Editing an antibody against a DNA repair methyltransferase

The target is methylated-DNA--protein-cysteine methyltransferase from Oceanobacillus, a protein that repairs DNA by moving an alkyl group from a damaged base onto one of its own cysteines. The site is a helix near its C-terminus, together with the neighboring loops.

Target sequence: MDRNVDVIYFSSLKSNGECMILAATEKGLCWAGGFNETEEDMKTWLLKQNPDQSFERNEEKLQFYKRAFENYFSGEKKMLDVPLDLKGTAFQLAVWEALQHIPYGETRTYSEIAEAIGNPKSIRAVGTAIGRNPVLIAVPCHRVIQKNGTLGGFRAGLTLKKSLLQLEGA

The binder is an antibody Fv, which starts as: VH: EVQLQQSGPELVKPGASVKISCKASGYSFKKYAMNWVKQSPEKSLEWIGEMFPILGTTTYNQNFKAKATLTVDQSSSTAYMQLKSLTSEDSAVYYCARDLVNEDHLSFGTFDVWGTGTTVTVSS VL: DIQMTQSPASLSASVGATVTITCRTSENRGYHYAWYQQRQGKSPQLLVYALSNLADGVPSRFSGSGSGTQYSLKINSLQSEDVARYYCQHAKLFFATFGGGTQLEIK

The two are predicted to dock like this:
Amino acid sequence: MDRNVDVIYFSSLKSNGECMILAATEKGLCWAGGFNETEEDMKTWLLKQNPDQSFERNEEKLQFYKRAFENYFSGEKKMLDVPLDLKGTAFQLAVWEALQHIPYGETRTYSEIAEAIGNPKSIRAVGTAIGRNPVLIAVPCHRVIQKNGTLGGFRAGLTLKKSLLQLEGA
Amino acid sequence: EVQLQQSGPELVKPGASVKISCKASGYSFKKYAMNWVKQSPEKSLEWIGEMFPILGTTTYNQNFKAKATLTVDQSSSTAYMQLKSLTSEDSAVYYCARDLVNEDHLSFGTFDVWGTGTTVTVSS
Amino acid sequence: DIQMTQSPASLSASVGATVTITCRTSENRGYHYAWYQQRQGKSPQLLVYALSNLADGVPSRFSGSGSGTQYSLKINSLQSEDVARYYCQHAKLFFATFGGGTQLEIK
Repeated sequence: MDRNVDVIYFSSLKSNGECMILAATEKGLCWAGGFNETEEDMKTWLLKQNPDQSFERNEEKLQFYKRAFENYFSGEKKMLDVPLDLKGTAFQLAVWEALQHIPYGETRTYSEIAEAIGNPKSIRAVGTAIGRNPVLIAVPCHRVIQKNGTLGGFRAGLTLKKSLLQLEGA
Repeated sequence: EVQLQQSGPELVKPGASVKISCKASGYSFKKYAMNWVKQSPEKSLEWIGEMFPILGTTTYNQNFKAKATLTVDQSSSTAYMQLKSLTSEDSAVYYCARDLVNEDHLSFGTFDVWGTGTTVTVSS
Repeated sequence: DIQMTQSPASLSASVGATVTITCRTSENRGYHYAWYQQRQGKSPQLLVYALSNLADGVPSRFSGSGSGTQYSLKINSLQSEDVARYYCQHAKLFFATFGGGTQLEIK
């Protein structure tokens, strides 16, 4: 008898003619992809964490999350406050937690995130962990930029990163 | 073969509005921000604002926030700028310009392709 | 706000000369400095982006350089087709500022 808490439900969100995959467990959102990422990309990612993972397309289970993202993209809500179900190393979880504390419309540098997790010499490792963020936007890795004012990386591409910062008024 | 073709010259009365179009071709319209720039008769350049078609989001120079409205029609790959409550100070050549930085984080905010320009003349 | 001072406002030089146009900013931030050329009756064209990178099709006699708050466009071996107005630009993430421009003429 396997635990039924491991089913991952997913659905597609359409916004401005683009498609975004969202996936959640019963505990919370566990994946949010960029417009360039497919259902297959999501499954490949999550199967690396659990090779026995099962998936079910489910519009009803994802409706709460889709509505939260729609309100964010419209600019009506400044906060994307949804339950999260993040899996990662202790270091990754610390980095992603620090990202969640960056206010809407603000940015931080990679070195500021390293300081926030109590490991100021870990800037390169922080950048790697930020790039491995499974839940775009709700874990706001787009709010981290380089000290010189350039964007740095973003898993979903720099056009979307800049557009999210523009939406937020950063 | 990237091109930004702008609408023709406008002669308008004070207090009126004008809507300038900028039709893009030769590239993926959604992947690039569209900017607007004013060139005064004295040849000074002022950045007006930036529109990202991918999310329909905008940023305005504060000096133009009450003057300009930026929109897009993604189906026709066309950007628009509406100028309202026109005065003689609004007489200028207006350019649309594509942001160079799509996938190159080193050069965002730089305009690699400029439109043909639209002359707006507000009669005194 | 960033203030941009471009000098000189006008410049006259002979074909074959080397000329330099300078731009100063009020802030030492960002790396999005660019130079534009605008020939009479034409739209601006990008010459240099990200401080020193030449845009596609720009002759190698153009070069950009700078450090701190001062940036320069250099034109070696000036040609008659280089008669134009030149602008520097500084760009932040969501704001762009242009220099006042330099009118280049041939003697």

Numbering runs sequentially along each chain and follows no antibody scheme. The target helix spans L158 to L167, with the loop from N148 to L151 on one side and a patch including N16, E18, F35 and F73 on the other.

All structures and effects here are computed, by comparing predicted interfaces, and none is measured. Each candidate is built on the reference, the best design so far, and judged against it.

1. What does light-chain L93D do? The leucine, in CDR-L3, rests against target L151 and K162. The edit is predicted to be strongly deleterious, and the model cannot place the antibody with confidence. Aspartate might seem a natural partner for lysine, but this position probably needs nonpolar contact with L151 and the hydrocarbon stem of K162.

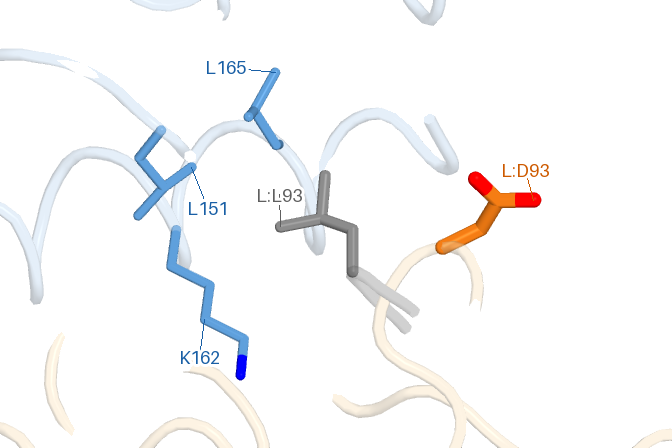
Light-chain L93D is laid onto the reference pose near target L151, K162 and L165, with the old side chain gray, the new one orange and target residues blue. Only one of the repeated predictions is pictured each time, with dashes for its possible hydrogen bonds; the text goes by what most predictions agree on, which may be fewer bonds.

2. How does light-chain Y31L fare? This CDR-L1 tyrosine lies against target N148. The edit is predicted to be neutral, so the reference stays. Leucine only grazes target N148 and T150, which suggests that the ring's contact with this loop contributes little.

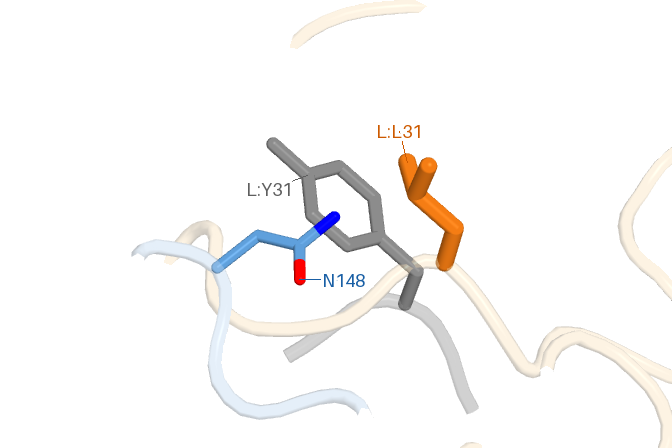
Light-chain Y31L is shown beside target N148.

3. What happens with heavy-chain N102Y? The asparagine, in CDR-H3, hydrogen-bonds to target T159. By the model, the candidate is about as likely to bind as the reference, and it is not kept. Tyrosine gives up the bond and just brushes target L158, so that bond appears dispensable, though a new contact between light-chain Y31 and target T150 may compensate.

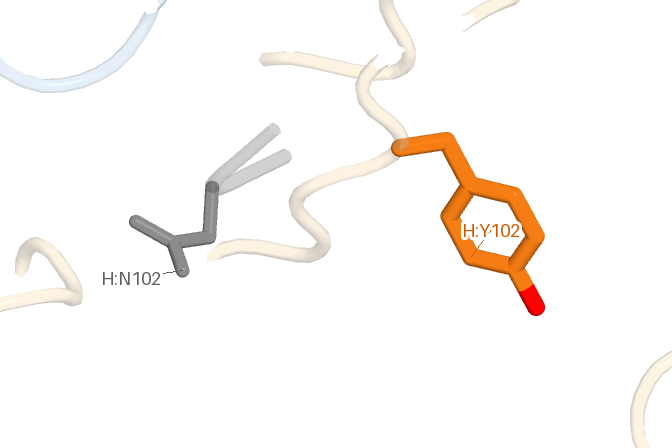
Heavy-chain N102Y is shown with the old binder laid onto the new pose.

4. What comes of heavy-chain T57I+H105M? T57, in CDR-H2, hydrogen-bonds to target S163 and Q166 and sits against Q166 and L167, while H105, in CDR-H3, only skims target T150 and L158. The pair is computed to be unfavorable and is dropped. No reliable pose emerges. Isoleucine may be too bulky so close to the helix, but the effects of the two edits cannot be separated.

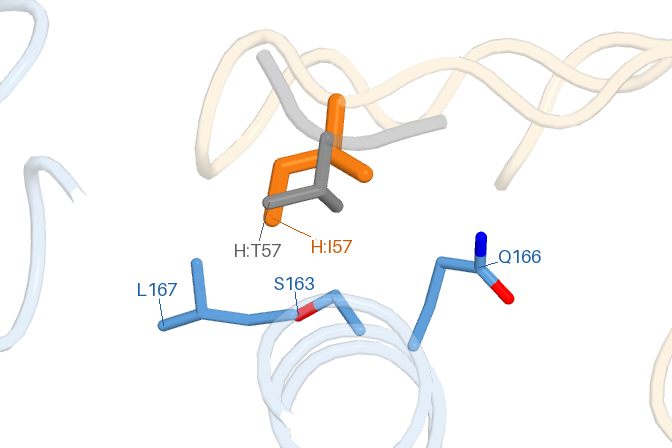
Heavy-chain T57I is shown with target S163, Q166 and L167.

5. How does the complex respond to light-chain F94T? This CDR-L3 phenylalanine covers target K162, L165, Q166 and A170. The edit is predicted to diminish binding sharply, leaving the antibody's placement uncertain. A small, polar threonine probably cannot replace the broad surface that the ring lays over the end of the helix.

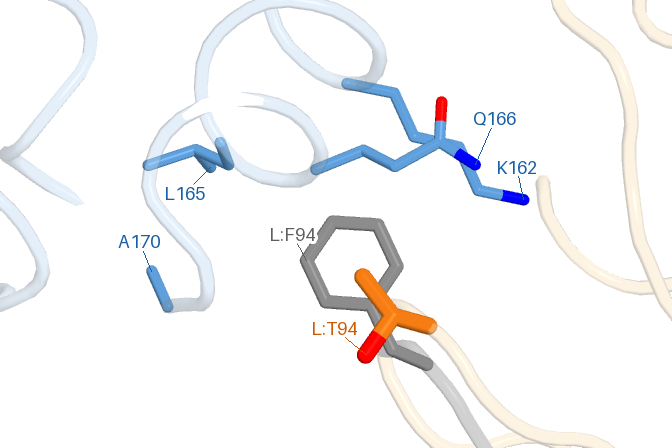
Light-chain F94T is shown with target K162, L165, Q166 and A170.

6. What is the effect of heavy-chain E50Q? The glutamate, in CDR-H2, forms a salt bridge with target K162 and a backbone hydrogen bond with Q166. The edit is predicted to destabilize the complex. Glutamine makes only faint contact with either residue, although the backbone of heavy-chain P53 gains a hydrogen bond to target N16. Since glutamine is nearly the same shape as glutamate, the missing charge is the likely cause.

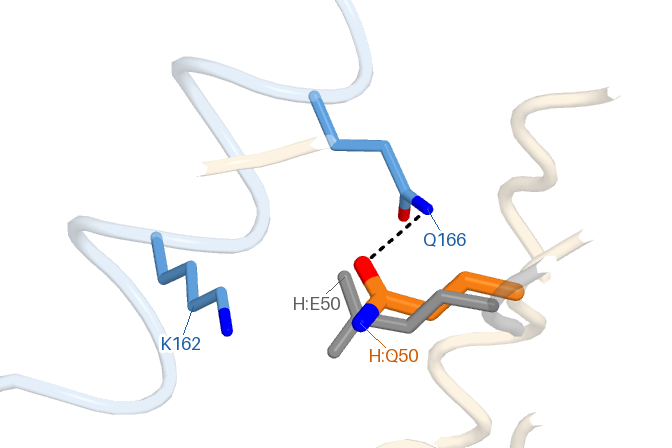
Heavy-chain E50Q is shown with target K162 and Q166.

7. What does heavy-chain I54G change? This CDR-H2 isoleucine leans on target F35, and its backbone hydrogen-bonds to target N16. The candidate is far less likely to bind, by the model, which finds no convincing arrangement for it. Glycine removes the hydrophobic side chain and may also loosen the loop that positions the backbone bond.

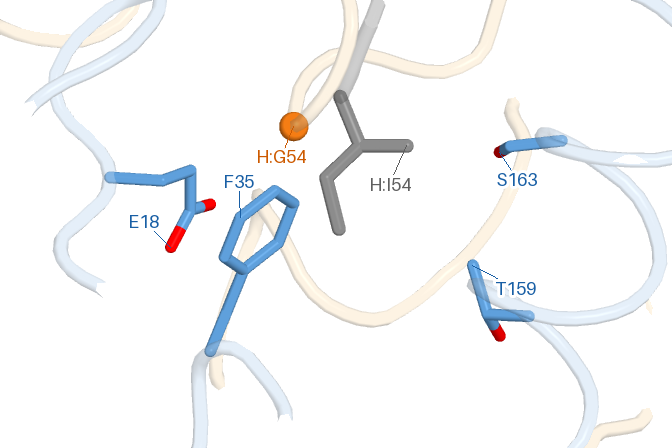
Heavy-chain I54G is shown with target E18, F35, T159 and S163.

8. What about heavy-chain N102L + light-chain L93H? N102 hydrogen-bonds to target T159, and L93 contacts target L151 and K162. Together the edits are computed to be highly unfavorable, with no trustworthy pose to inspect. Neither is tested alone, but position 102 has tolerated tyrosine while position 93 has not tolerated aspartate, so suspicion falls on the polar histidine.

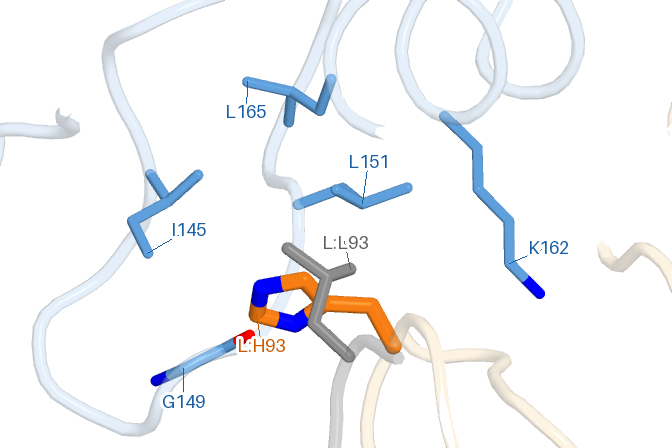
Light-chain L93H is shown with target I145, G149, L151, K162 and L165.

9. Where does heavy-chain L106G lead? This CDR-H3 leucine has no consistent contact with the target. The edit is predicted to boost binding, and the candidate replaces the starting design as the reference. The glycine backbone hydrogen-bonds to the backbone of target L151. Heavy-chain E103 now lies against target L158 and bonds to its backbone, and heavy-chain P53 gains a backbone bond to target N16, while heavy-chain F108 loses touch with target T150. Glycine's small size and backbone freedom may let the loop settle closer.

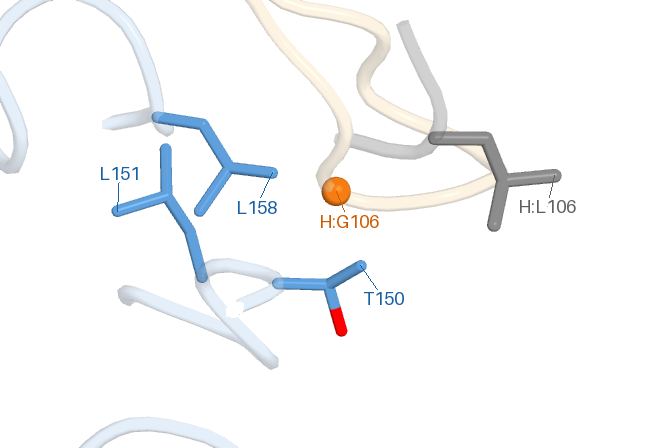
Heavy-chain L106G is shown with target T150, L151 and L158.

10. How does heavy-chain Y32H+T57V compare? Y32, in CDR-H1, hardly reaches target T159, while T57 hydrogen-bonds to target Q166 and contacts Q166 and L167. The pair is predicted to be neutral and is not carried forward. Histidine stays just as peripheral, and valine fits against target S163, Q166 and L167. Elsewhere in the heavy chain, T58 gains a backbone bond to target Q166, L55 takes over backbone bonding to target N16 from P53 and I54, and F52 loses contact with target T159. Valine closely matches threonine in shape, so size may matter more than the hydroxyl at position 57.

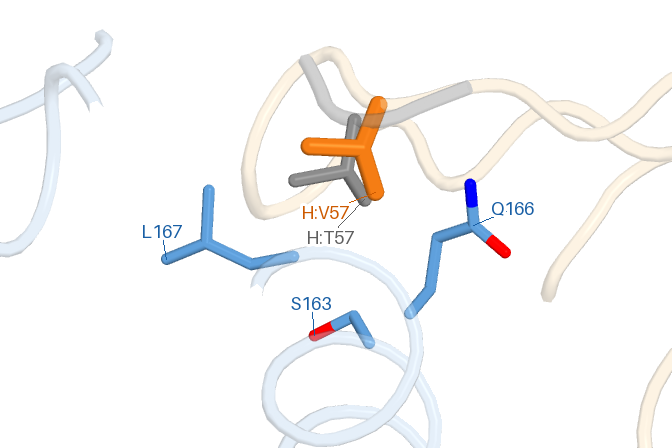
Heavy-chain T57V is shown with target S163, Q166 and L167.

11. What follows from heavy-chain V101W? The valine, in CDR-H3, sits against target L158. The edit is predicted to be deleterious. Tryptophan loses that contact and merely grazes target T159. The salt bridge from heavy-chain D99 to target K162 disappears, as do backbone bonds to target N16, and gains such as light-chain L93 meeting target L151 do not make up the difference. The large ring probably displaces its neighbors.

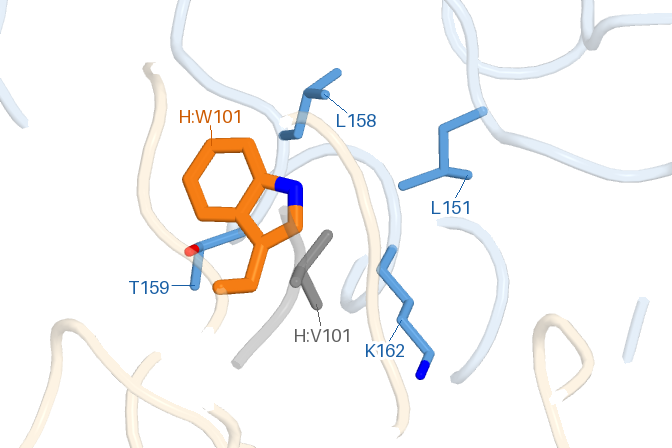
Heavy-chain V101W is shown with target L151, L158, T159 and K162.

12. How does heavy-chain L55F+G106L turn out? L55, in CDR-H2, nestles among target F35, F73, L160, S163 and L164, and G106 bonds to the backbone of target L151. The pair is predicted to diminish binding. Phenylalanine keeps most of the pocket but loses F35, and the restored leucine trades the backbone bond for contact with target L158. Undoing the helpful glycine plausibly explains at least part of the decline, leaving the effect of L55F uncertain.

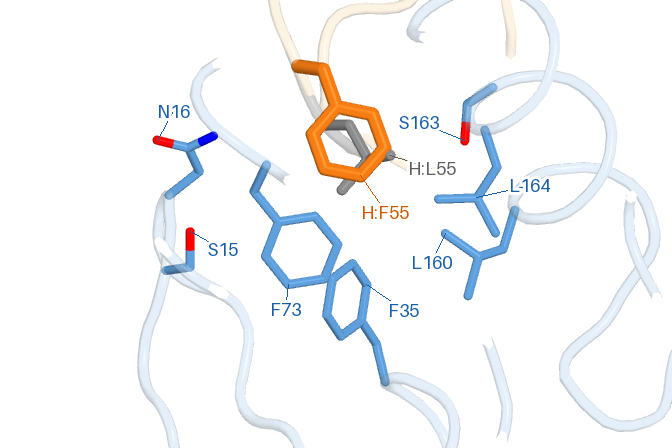
Heavy-chain L55F is shown with target residues including F35, F73, L160, S163 and L164.

13. What does heavy-chain V101L + light-chain H32N bring? V101 contacts target L158, and H32, in CDR-L1, rests on target T150. The combination is computed to be favorable and becomes the reference. Leucine reaches both L158 and K162 of the target, and asparagine hydrogen-bonds to the backbone of target G149. New backbone bonds also link heavy-chain T58 to target Q166 and light-chain Y31 to target N148. Leucine may add reach without tryptophan's bulk, but either edit could be responsible.

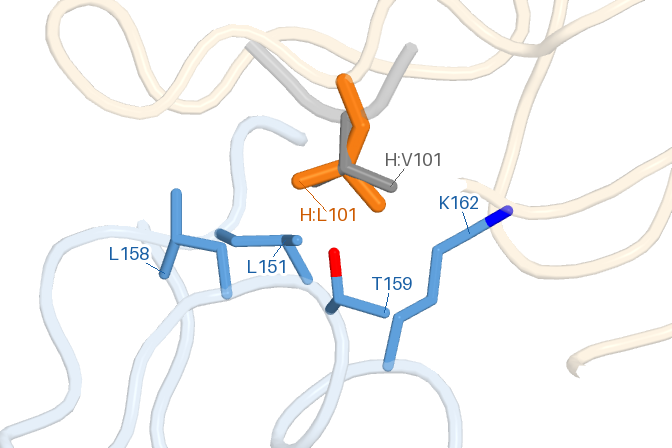
Heavy-chain V101L is shown with target L151, L158, T159 and K162.

14. What results from heavy-chain F52L? This CDR-H2 phenylalanine lies across target T159, K162, S163 and Q166. The edit is predicted to stabilize the complex and is kept. Leucine retains all but the Q166 contact, while heavy-chain E50 gains a hydrogen bond to Q166 and heavy-chain I54 reaches target T159 and L160. The recent light-chain bonds to target N148 and G149 are lost, along with the contact between heavy-chain L101 and target K162. The smaller side chain may let CDR-H2 sit more snugly on the helix.

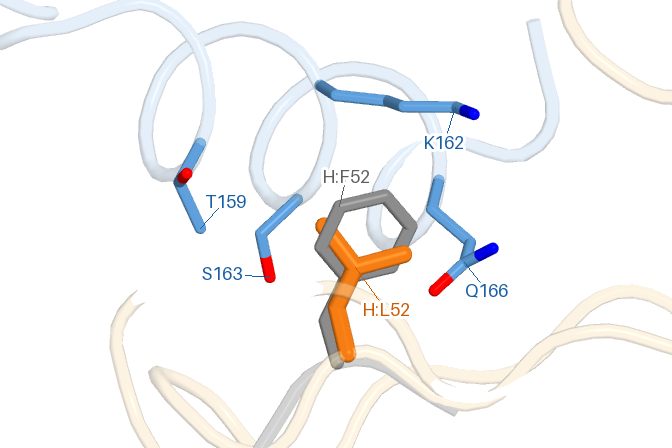
Heavy-chain F52L is shown with target T159, K162, S163 and Q166.

The best design overall carries heavy-chain F52L+V101L+L106G and light-chain H32N. By the model, it is far more likely to bind than the starting design, and its interface is predicted with confidence.

Final sequence: VH: EVQLQQSGPELVKPGASVKISCKASGYSFKKYAMNWVKQSPEKSLEWIGEMLPILGTTTYNQNFKAKATLTVDQSSSTAYMQLKSLTSEDSAVYYCARDLLNEDHGSFGTFDVWGTGTTVTVSS VL: DIQMTQSPASLSASVGATVTITCRTSENRGYNYAWYQQRQGKSPQLLVYALSNLADGVPSRFSGSGSGTQYSLKINSLQSEDVARYYCQHAKLFFATFGGGTQLEIK

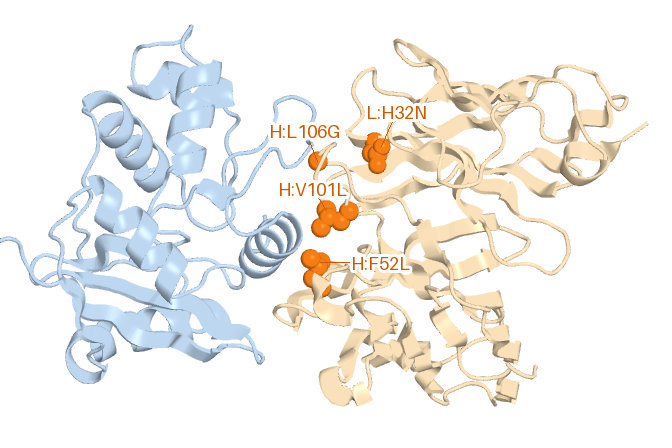
The whole final complex is shown with the target pale blue, the binder pale orange and the side chains that differ from the start as orange spheres.

What does this target want from a binder? The predictions favor surrounding target K162 with both charge and nonpolar surface: acids at heavy-chain 50 and 99, with light-chain L93, light-chain F94 and heavy-chain F108 alongside. Hydrophobic heavy-chain I54 and L55 cover the patch around target F35 and L160, a compact residue at heavy-chain 57 meets target S163 and Q166, and heavy-chain K30 pairs with target E18.

They also favor moderate size along the helix, with leucine at heavy-chain 52 and possibly 101, and glycine at heavy-chain 106. Light-chain 31 and heavy-chain 102 look more forgiving. The changes to avoid, on these predictions, are polar replacements at light-chain 93 and 94, removing the charge at heavy-chain 50, stripping the side chain from heavy-chain 54, and a bulky ring at heavy-chain 101.